# Reviewing a minibinder against a SnoaL-like protein

The starting design is a 79-residue minibinder that lays its third helix across a SnoaL-like domain-containing protein from Alphaproteobacteria.

Target sequence: MAATMEALMNKSELLKEWYARVWEQGDVEAIDQFFAQDTMAEGLIPEMQVGADDFRDFVSAFRYHLGDIRVDIPKTIENGDWLSAILHVHTSRADNGAPIEVTGQVMARYKDGKIVEAYNQFDLISLFEQLGQMPADTLPICMTGQRLEWR

Starting binder: NSHLKPLPKDDPEFRAVAEVAVEFMNALVDGASDERLDAIEARLLELAKAVKNEHVGAFGKFGNRRIEFLREKARARRQ

Co-folded model of the target and the binder:
Amino acid sequence: MAATMEALMNKSELLKEWYARVWEQGDVEAIDQFFAQDTMAEGLIPEMQVGADDFRDFVSAFRYHLGDIRVDIPKTIENGDWLSAILHVHTSRADNGAPIEVTGQVMARYKDGKIVEAYNQFDLISLFEQLGQMPADTLPICMTGQRLEWR
Amino acid sequence: NSHLKPLPKDDPEFRAVAEVAVEFMNALVDGASDERLDAIEARLLELAKAVKNEHVGAFGKFGNRRIEFLREKARARRQ
Repeated sequence: MAATMEALMNKSELLKEWYARVWEQGDVEAIDQFFAQDTMAEGLIPEMQVGADDFRDFVSAFRYHLGDIRVDIPKTIENGDWLSAILHVHTSRADNGAPIEVTGQVMARYKDGKIVEAYNQFDLISLFEQLGQMPADTLPICMTGQRLEWR
Repeated sequence: NSHLKPLPKDDPEFRAVAEVAVEFMNALVDGASDERLDAIEARLLELAKAVKNEHVGAFGKFGNRRIEFLREKARARRQ
């Protein structure tokens, strides 16, 4: 029943289902339904490639800090095996309930209904600013040529 | 002399894992020996496997994977 529906889904529907099952519902064991066994994903740490098991740990770890997550996909572009998508993430801080809004992009290649490689780019500066881990206005301060210093 | 501090949490398991993960990262930034880094890594992984909260365990495991990647990258730059 579930396998038949996935066989009928296009790439955009599969991507939406990925975020719904794993990120919104927290069903990290479902990653194997969306990622091929030898899938490589990037964008968590620059140049770092991660497989499905590492990604499962990342999702589980990161959701510990967040409230309910909703992912909107306002735009997609598909070409051949590739899907590119704009992502809007809505969540909150688990510690105090403050709202978080993050935008990002993913470019993913599919084979046989599963992701075989993926490239993520999210506004991490804004995310960590909203989490209280970076000073307000980090990006515009840096664009003036000033440096942020650790103390 | 940049030193990271763990995020404050009232979860004892999270605090224990976070403290070791921060120690690992600080040692890397400070240029600690491979022997010291290996010892911290072993403690982090053992602790991440032992905690009851699976999210905290995942935090420790992914934190270790991230720090090991940065460790490898630092070695490559020195060549």

Binder helix 3 runs from the target's helical residues Y64, A61, S60, F58, D57 and D54 to a target loop bearing I45, E47, M48 and Q49. The binder's N-terminal loop and first helix also meet target Y64, and that loop reaches target Q133 and W150. All structures and outcomes described here are computed predictions, not measurements. Mutations are always in the binder, and target residues are labelled as such.

## 1. H55->I and K73->L

Together, H55->I and K73->L are predicted to impair binding. At opposite ends of the helix 3 contact surface, H55 hydrogen-bonds to target S60 and K73 forms a salt bridge with target E47. Hydrocarbon side chains can do neither, but the variant cannot be placed reliably, and neither mutation can be blamed alone.

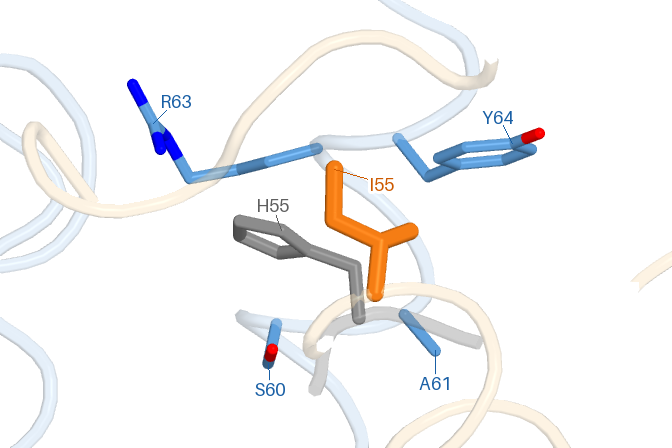
H55->I overlaid on the earlier pose, with the old side chain gray, the new one orange, and target S60, A61, R63 and Y64 blue. In every panel, a dashed line is a polar contact in that particular model; the discussion ignores those that don't recur across predictions.

## 2. F14->L

F14->L, in helix 1, underperforms in silico. Phenylalanine rests against target Y64 and H65, while the leucine variant has no dependable docking arrangement. A broad ring may suit these aromatic neighbours better.

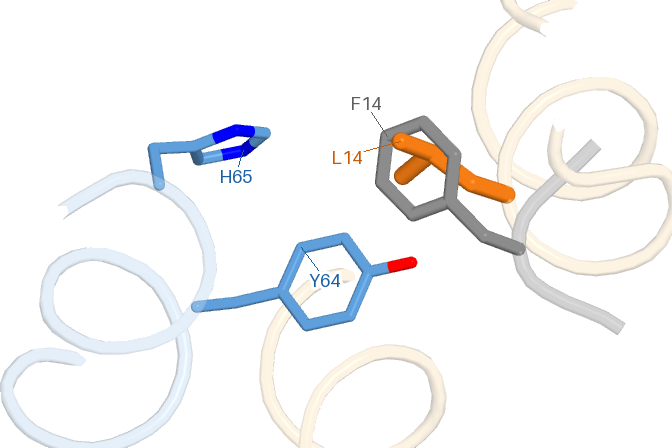
F14->L beside target Y64 and H65.

## 3. F62->D and K73->T

The calculation disfavors F62->D with K73->T. F62 sits mid-interface among target M48, D54, D57 and F58. Aspartate would shed that packing and bring negative charge near two acids, while threonine gives up the charge of K73. Either could matter, and the variant's placement is uncertain.

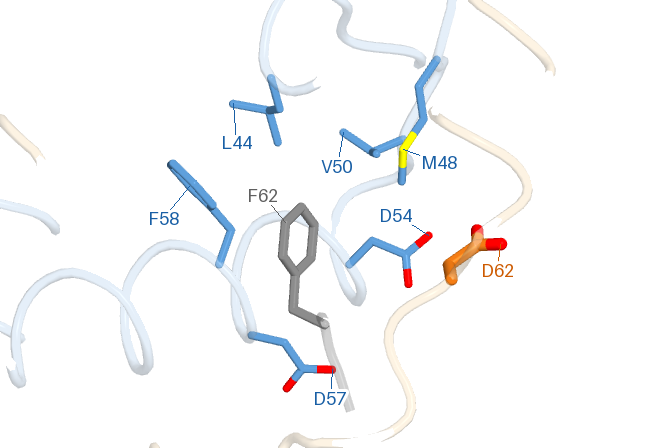
F62->D overlaid on the earlier pose, among target L44, M48, V50, D54, D57 and F58.

## 4. R65->Y

With R65->Y, the design is predicted to bind more weakly. This helix 3 arginine lies against target M48, pairs with target D54 and hydrogen-bonds to the backbone of target Q49. No convincing pose emerges for tyrosine, whose rigid, neutral ring is probably a poor substitute for a flexible cation.

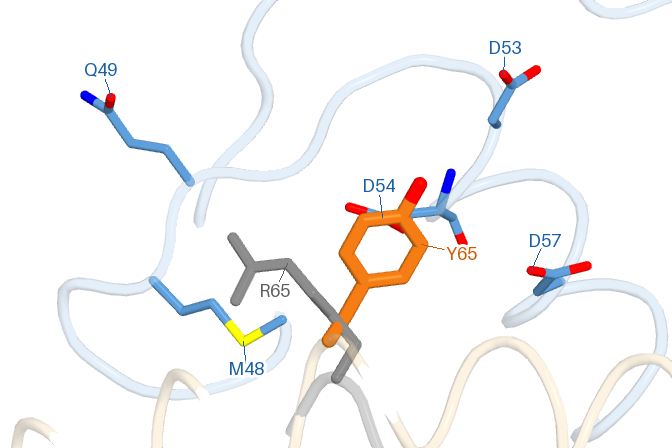
R65->Y overlaid on the earlier pose, near target M48, Q49, D53, D54 and D57.

## 5. K9->I

K9->I is predicted to be harmless, without being an improvement. The loop lysine leans on target Y64, whereas isoleucine only grazes target Y64 and H65. That packing appears dispensable, and the starting sequence remains the working design.

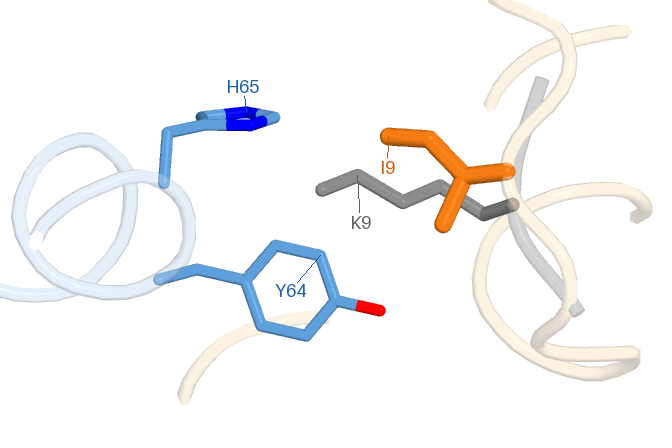
K9->I near target Y64 and H65.

## 6. R66->V

R66->V is predicted to improve binding and enters the working design. Arginine at this helix 3 position touches target I45, and valine meets both target I45 and M48. A compact nonpolar group plausibly suits this greasy patch better than a long charged one.

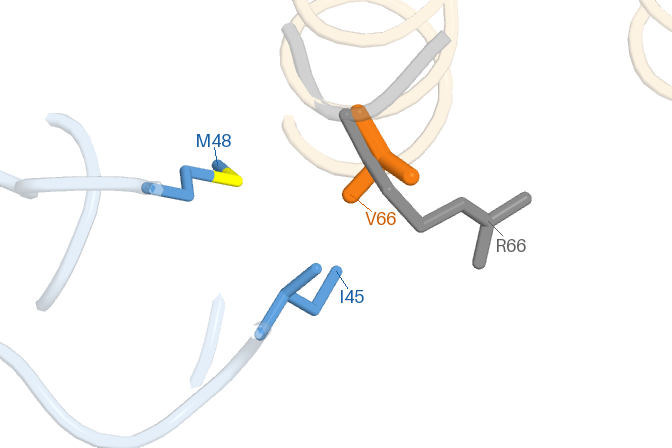
R66->V facing target I45 and M48.

## 7. D11->V

D11->V is predicted to be very harmful. The loop aspartate hydrogen-bonds to target Y64, which valine's side chain cannot do, and the variant has no reliable pose. The bond may help hold the binder's N-terminal region against the target.

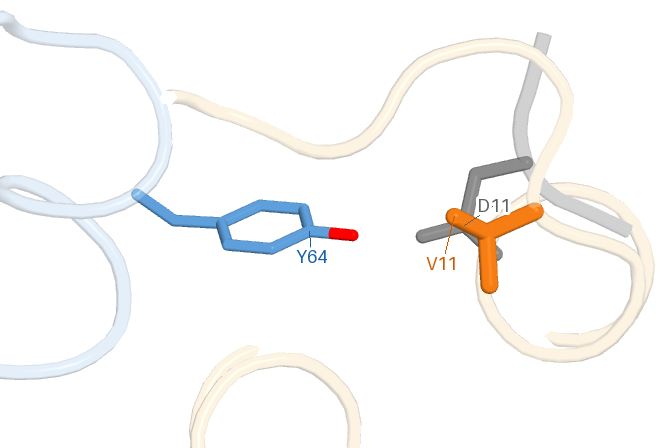
D11->V beside target Y64.

## 8. H55->Q and K61->R

The pair H55->Q and K61->R outperforms the working design in silico, and both are carried forward. Glutamine keeps histidine's hydrogen bond to the backbone of target S60 and its contact with target Y64, though not the bond to the serine side chain. R61, also in helix 3, adds a salt bridge to target D57, which lysine merely touches.

Elsewhere, K9 gains a hydrogen bond to the backbone of target Y64, and A58 loses contact with target A61. The new charge pair is an attractive explanation, but the two mutations are not tested separately.

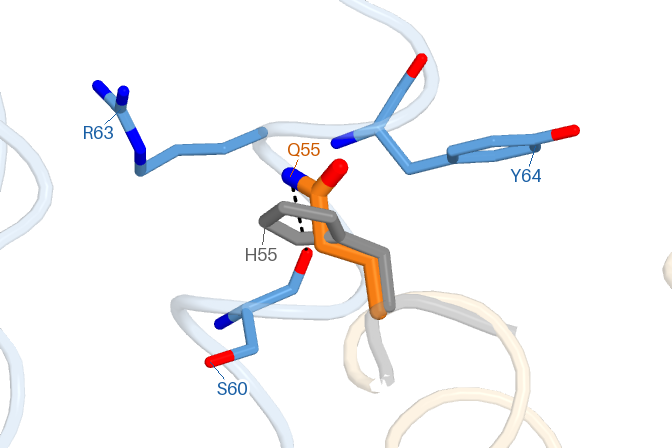
H55->Q with target S60, R63 and Y64.

## 9. L4->F

L4->F leaves predicted binding about the same and is not kept. Phenylalanine settles against target W150, which the loop leucine only brushes. Meanwhile, the K9 hydrogen bond and the bridge from K73 to target E47 disappear, perhaps offsetting any gain.

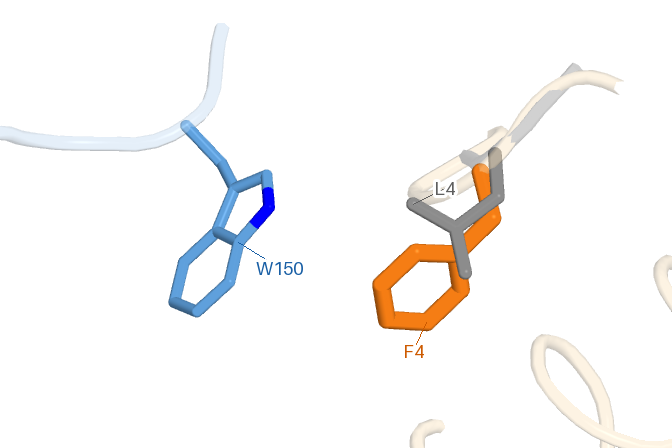
L4->F next to target W150.

## 10. A58->H

A58->H is strongly disfavored by the calculation. Alanine sits against target D57, where helix 3 meets the target's helical surface. The histidine variant cannot be docked with confidence, possibly because there is no room for a ring.

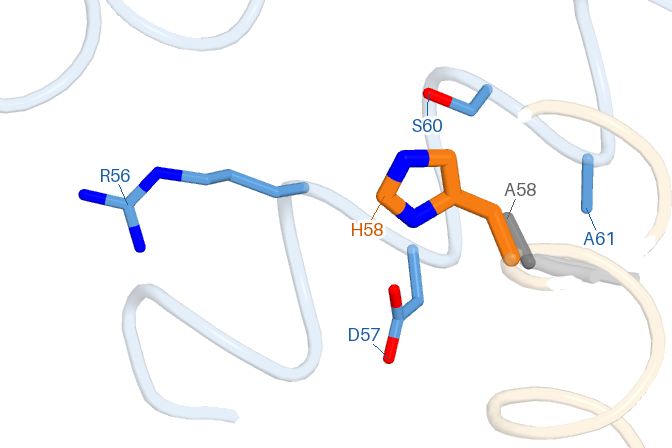
A58->H opposite target R56, D57, S60 and A61.

## 11. F14->L

F14->L, now on the updated working design, is again predicted to weaken binding. Leucine retains contact with target Y64 and H65, and F59 gains contact with target A61. These contacts do not explain the decline, though leucine may cover the two rings less well.

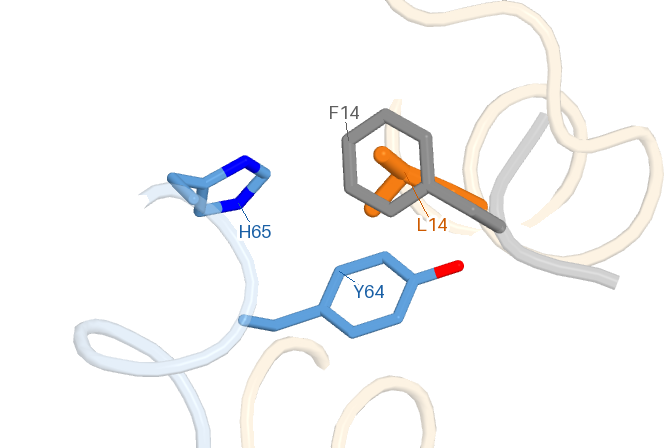
F14->L against target Y64 and H65.

## 12. L4->F and K73->L

Combining L4->F with K73->L is predicted to be harmful. F4 finds no lasting contact this time, and L73 only skims target E47 where lysine forms a salt bridge. Since L4->F alone is neutral, K73->L is the likelier cause. The bridge may not be the whole reason, because round 9 loses it at no net cost.

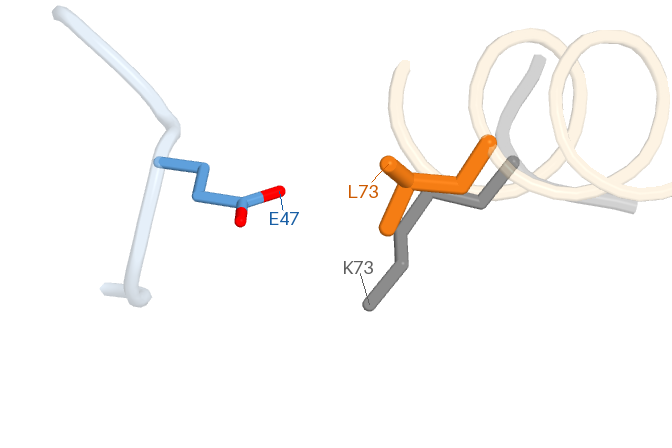
K73->L near target E47.

## 13. R65->K

R65->K makes little difference in silico, so arginine stays. Lysine preserves the packing against target M48 and D54 and the salt bridge to the latter, but lacks the bond to target Q49. Read with round 4, this suggests that a flexible positive side chain matters more than that hydrogen bond.

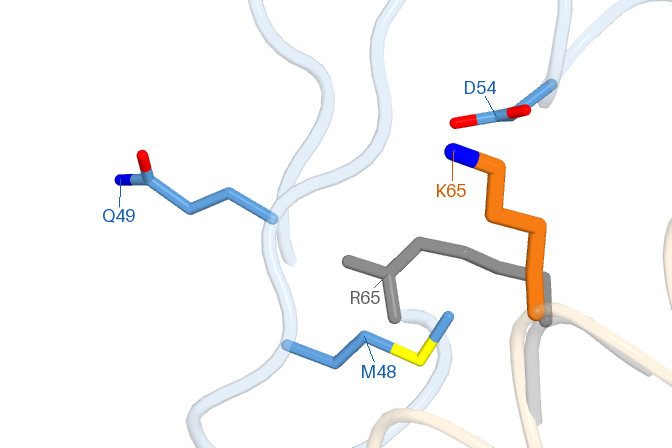
R65->K with target M48, Q49 and D54.

## 14. Q55->Y and K73->N

Q55->Y with K73->N underperforms in silico. Tyrosine still touches target S60 and Y64 but lacks glutamine's hydrogen bond, and the shorter N73 loses target E47. K9 also loses its backbone bond to target Y64, while F59 picks up target A61. The polar losses may be responsible, though each mutation's share is unknown.

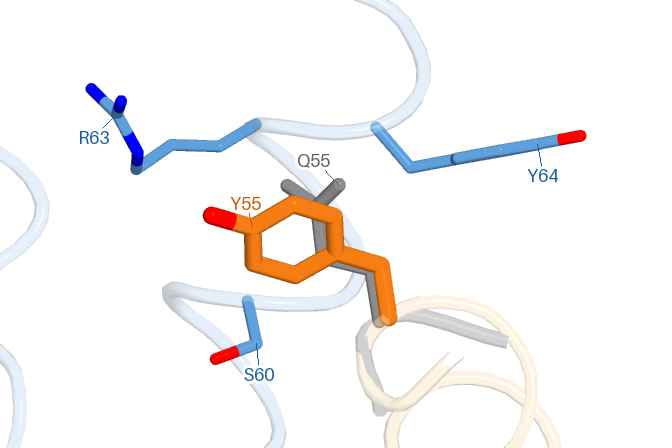
Q55->Y beside target S60, R63 and Y64.

## 15. F59->I

The F59->I variant is predicted to bind more tightly and becomes the working design. Phenylalanine makes only glancing contact with target A61 and H65, whereas isoleucine nestles against target A61 and Y64. Neighbouring A58 regains target A61, suggesting that the smaller side chain lets helix 3 seat better. The gain comes even though Q55 loses its hydrogen bond and V66 loses target M48.

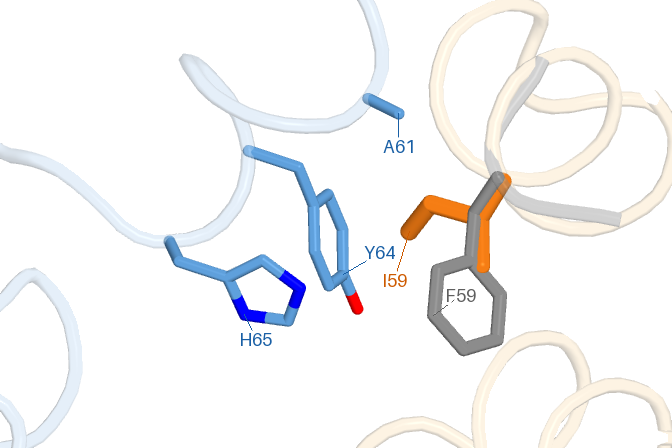
F59->I facing target A61, Y64 and H65.

## 16. A58->N

A58->N is predicted to impair binding severely. Alanine fits against target D57, S60 and A61. Asparagine adds a hydrogen bond to target S60 but loses target A61, while F62 loses target D54 and H3 gains contacts with target R151. As in round 10, extra bulk probably disturbs the fit of the helix, and the new hydrogen bonds do not compensate.

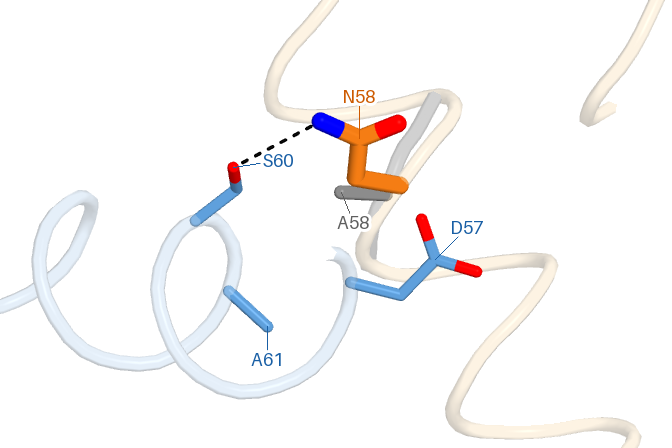
A58->N opposite target D57, S60 and A61.

## 17. L7->K and F69->I

L7->K plus F69->I is disfavored by the calculation. K7 gives up leucine's contact with target Q133. Late in helix 3, F69 spans target I45, E47 and M48, but isoleucine reaches only the methionine. A58 and R65 also lose contacts, although F62 gains target I45. Reduced coverage at either mutated site could explain the result.

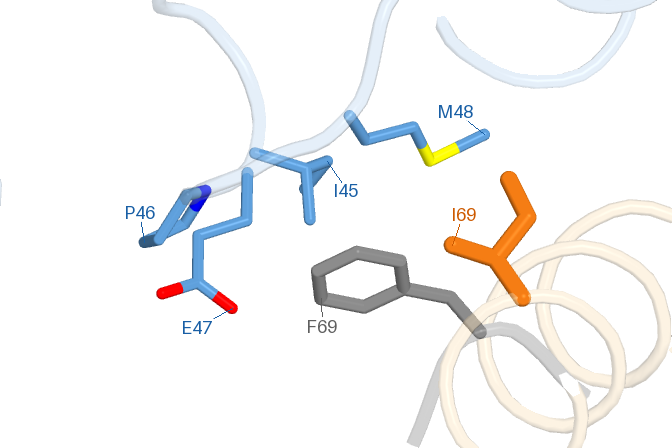
F69->I by target I45, P46, E47 and M48.

## 18. K5->F

K5->F is predicted to be neutral and is not adopted. Neither side chain at this loop position engages the target consistently. L4 loses target W150 and F62 loses target D54, with no evident penalty.

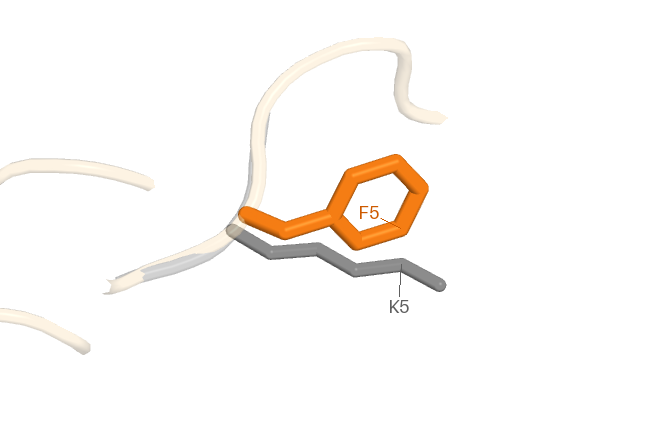
K5->F, with no target residue near enough to show.

## 19. F69->H

Predicted binding is essentially unchanged by F69->H, and phenylalanine stays. Histidine keeps target E47 and M48, trading contact with target I45 for a hydrogen bond to the backbone of target P46. Either flat ring seems able to cover this loop.

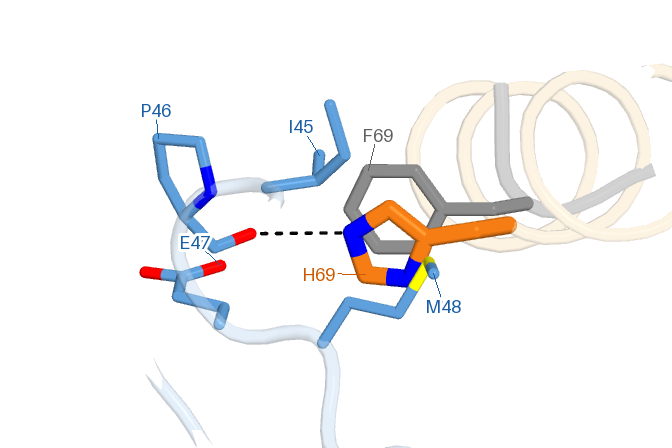
F69->H by target I45, P46, E47 and M48.

## The resulting design and what the target wants

The best design overall carries H55->Q, F59->I, K61->R and R66->V. It far outperforms the start in silico, and its interface is predicted with confidence.

Final binder: NSHLKPLPKDDPEFRAVAEVAVEFMNALVDGASDERLDAIEARLLELAKAVKNEQVGAIGRFGNRVIEFLREKARARRQ

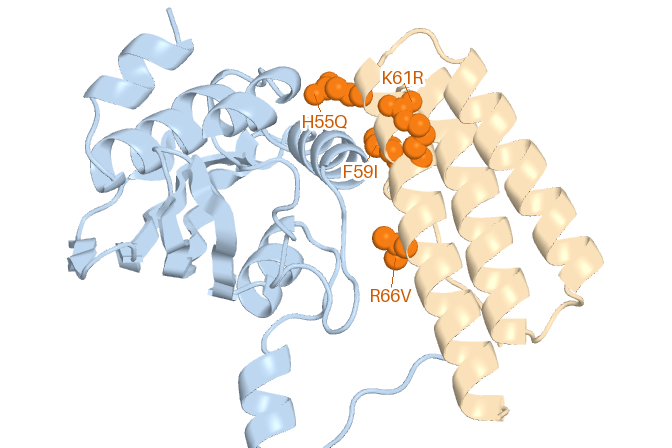
The final complex, with the target pale blue, the binder pale orange, and side chains that differ from the start as orange spheres.

The predictions favor a closely seated helix 3, with tiny alanine at binder position 58, isoleucine at 59 against target A61 and Y64, and a compact nonpolar residue at 66 by target I45. They support keeping phenylalanine at 62, though it is changed only in a pair, and accept phenylalanine or histidine at 69.

For the target's acids, the predictions favor positive partners: arginine or lysine at 65 for target D54, and arginine at 61 for target D57, the latter tested only alongside Q55. Lysine at 73 appears worth retaining, although its bridge to target E47 is absent from the final model. Around target Y64, the preferred partners are the hydrogen-bonding D11 and the aromatic F14.

The mutations tried alone at binder positions 4, 5 and 9 change little. The predictions argue against leucine at 14 and tyrosine at 65, and most strongly against enlarging A58 or replacing D11 with a nonpolar residue such as valine.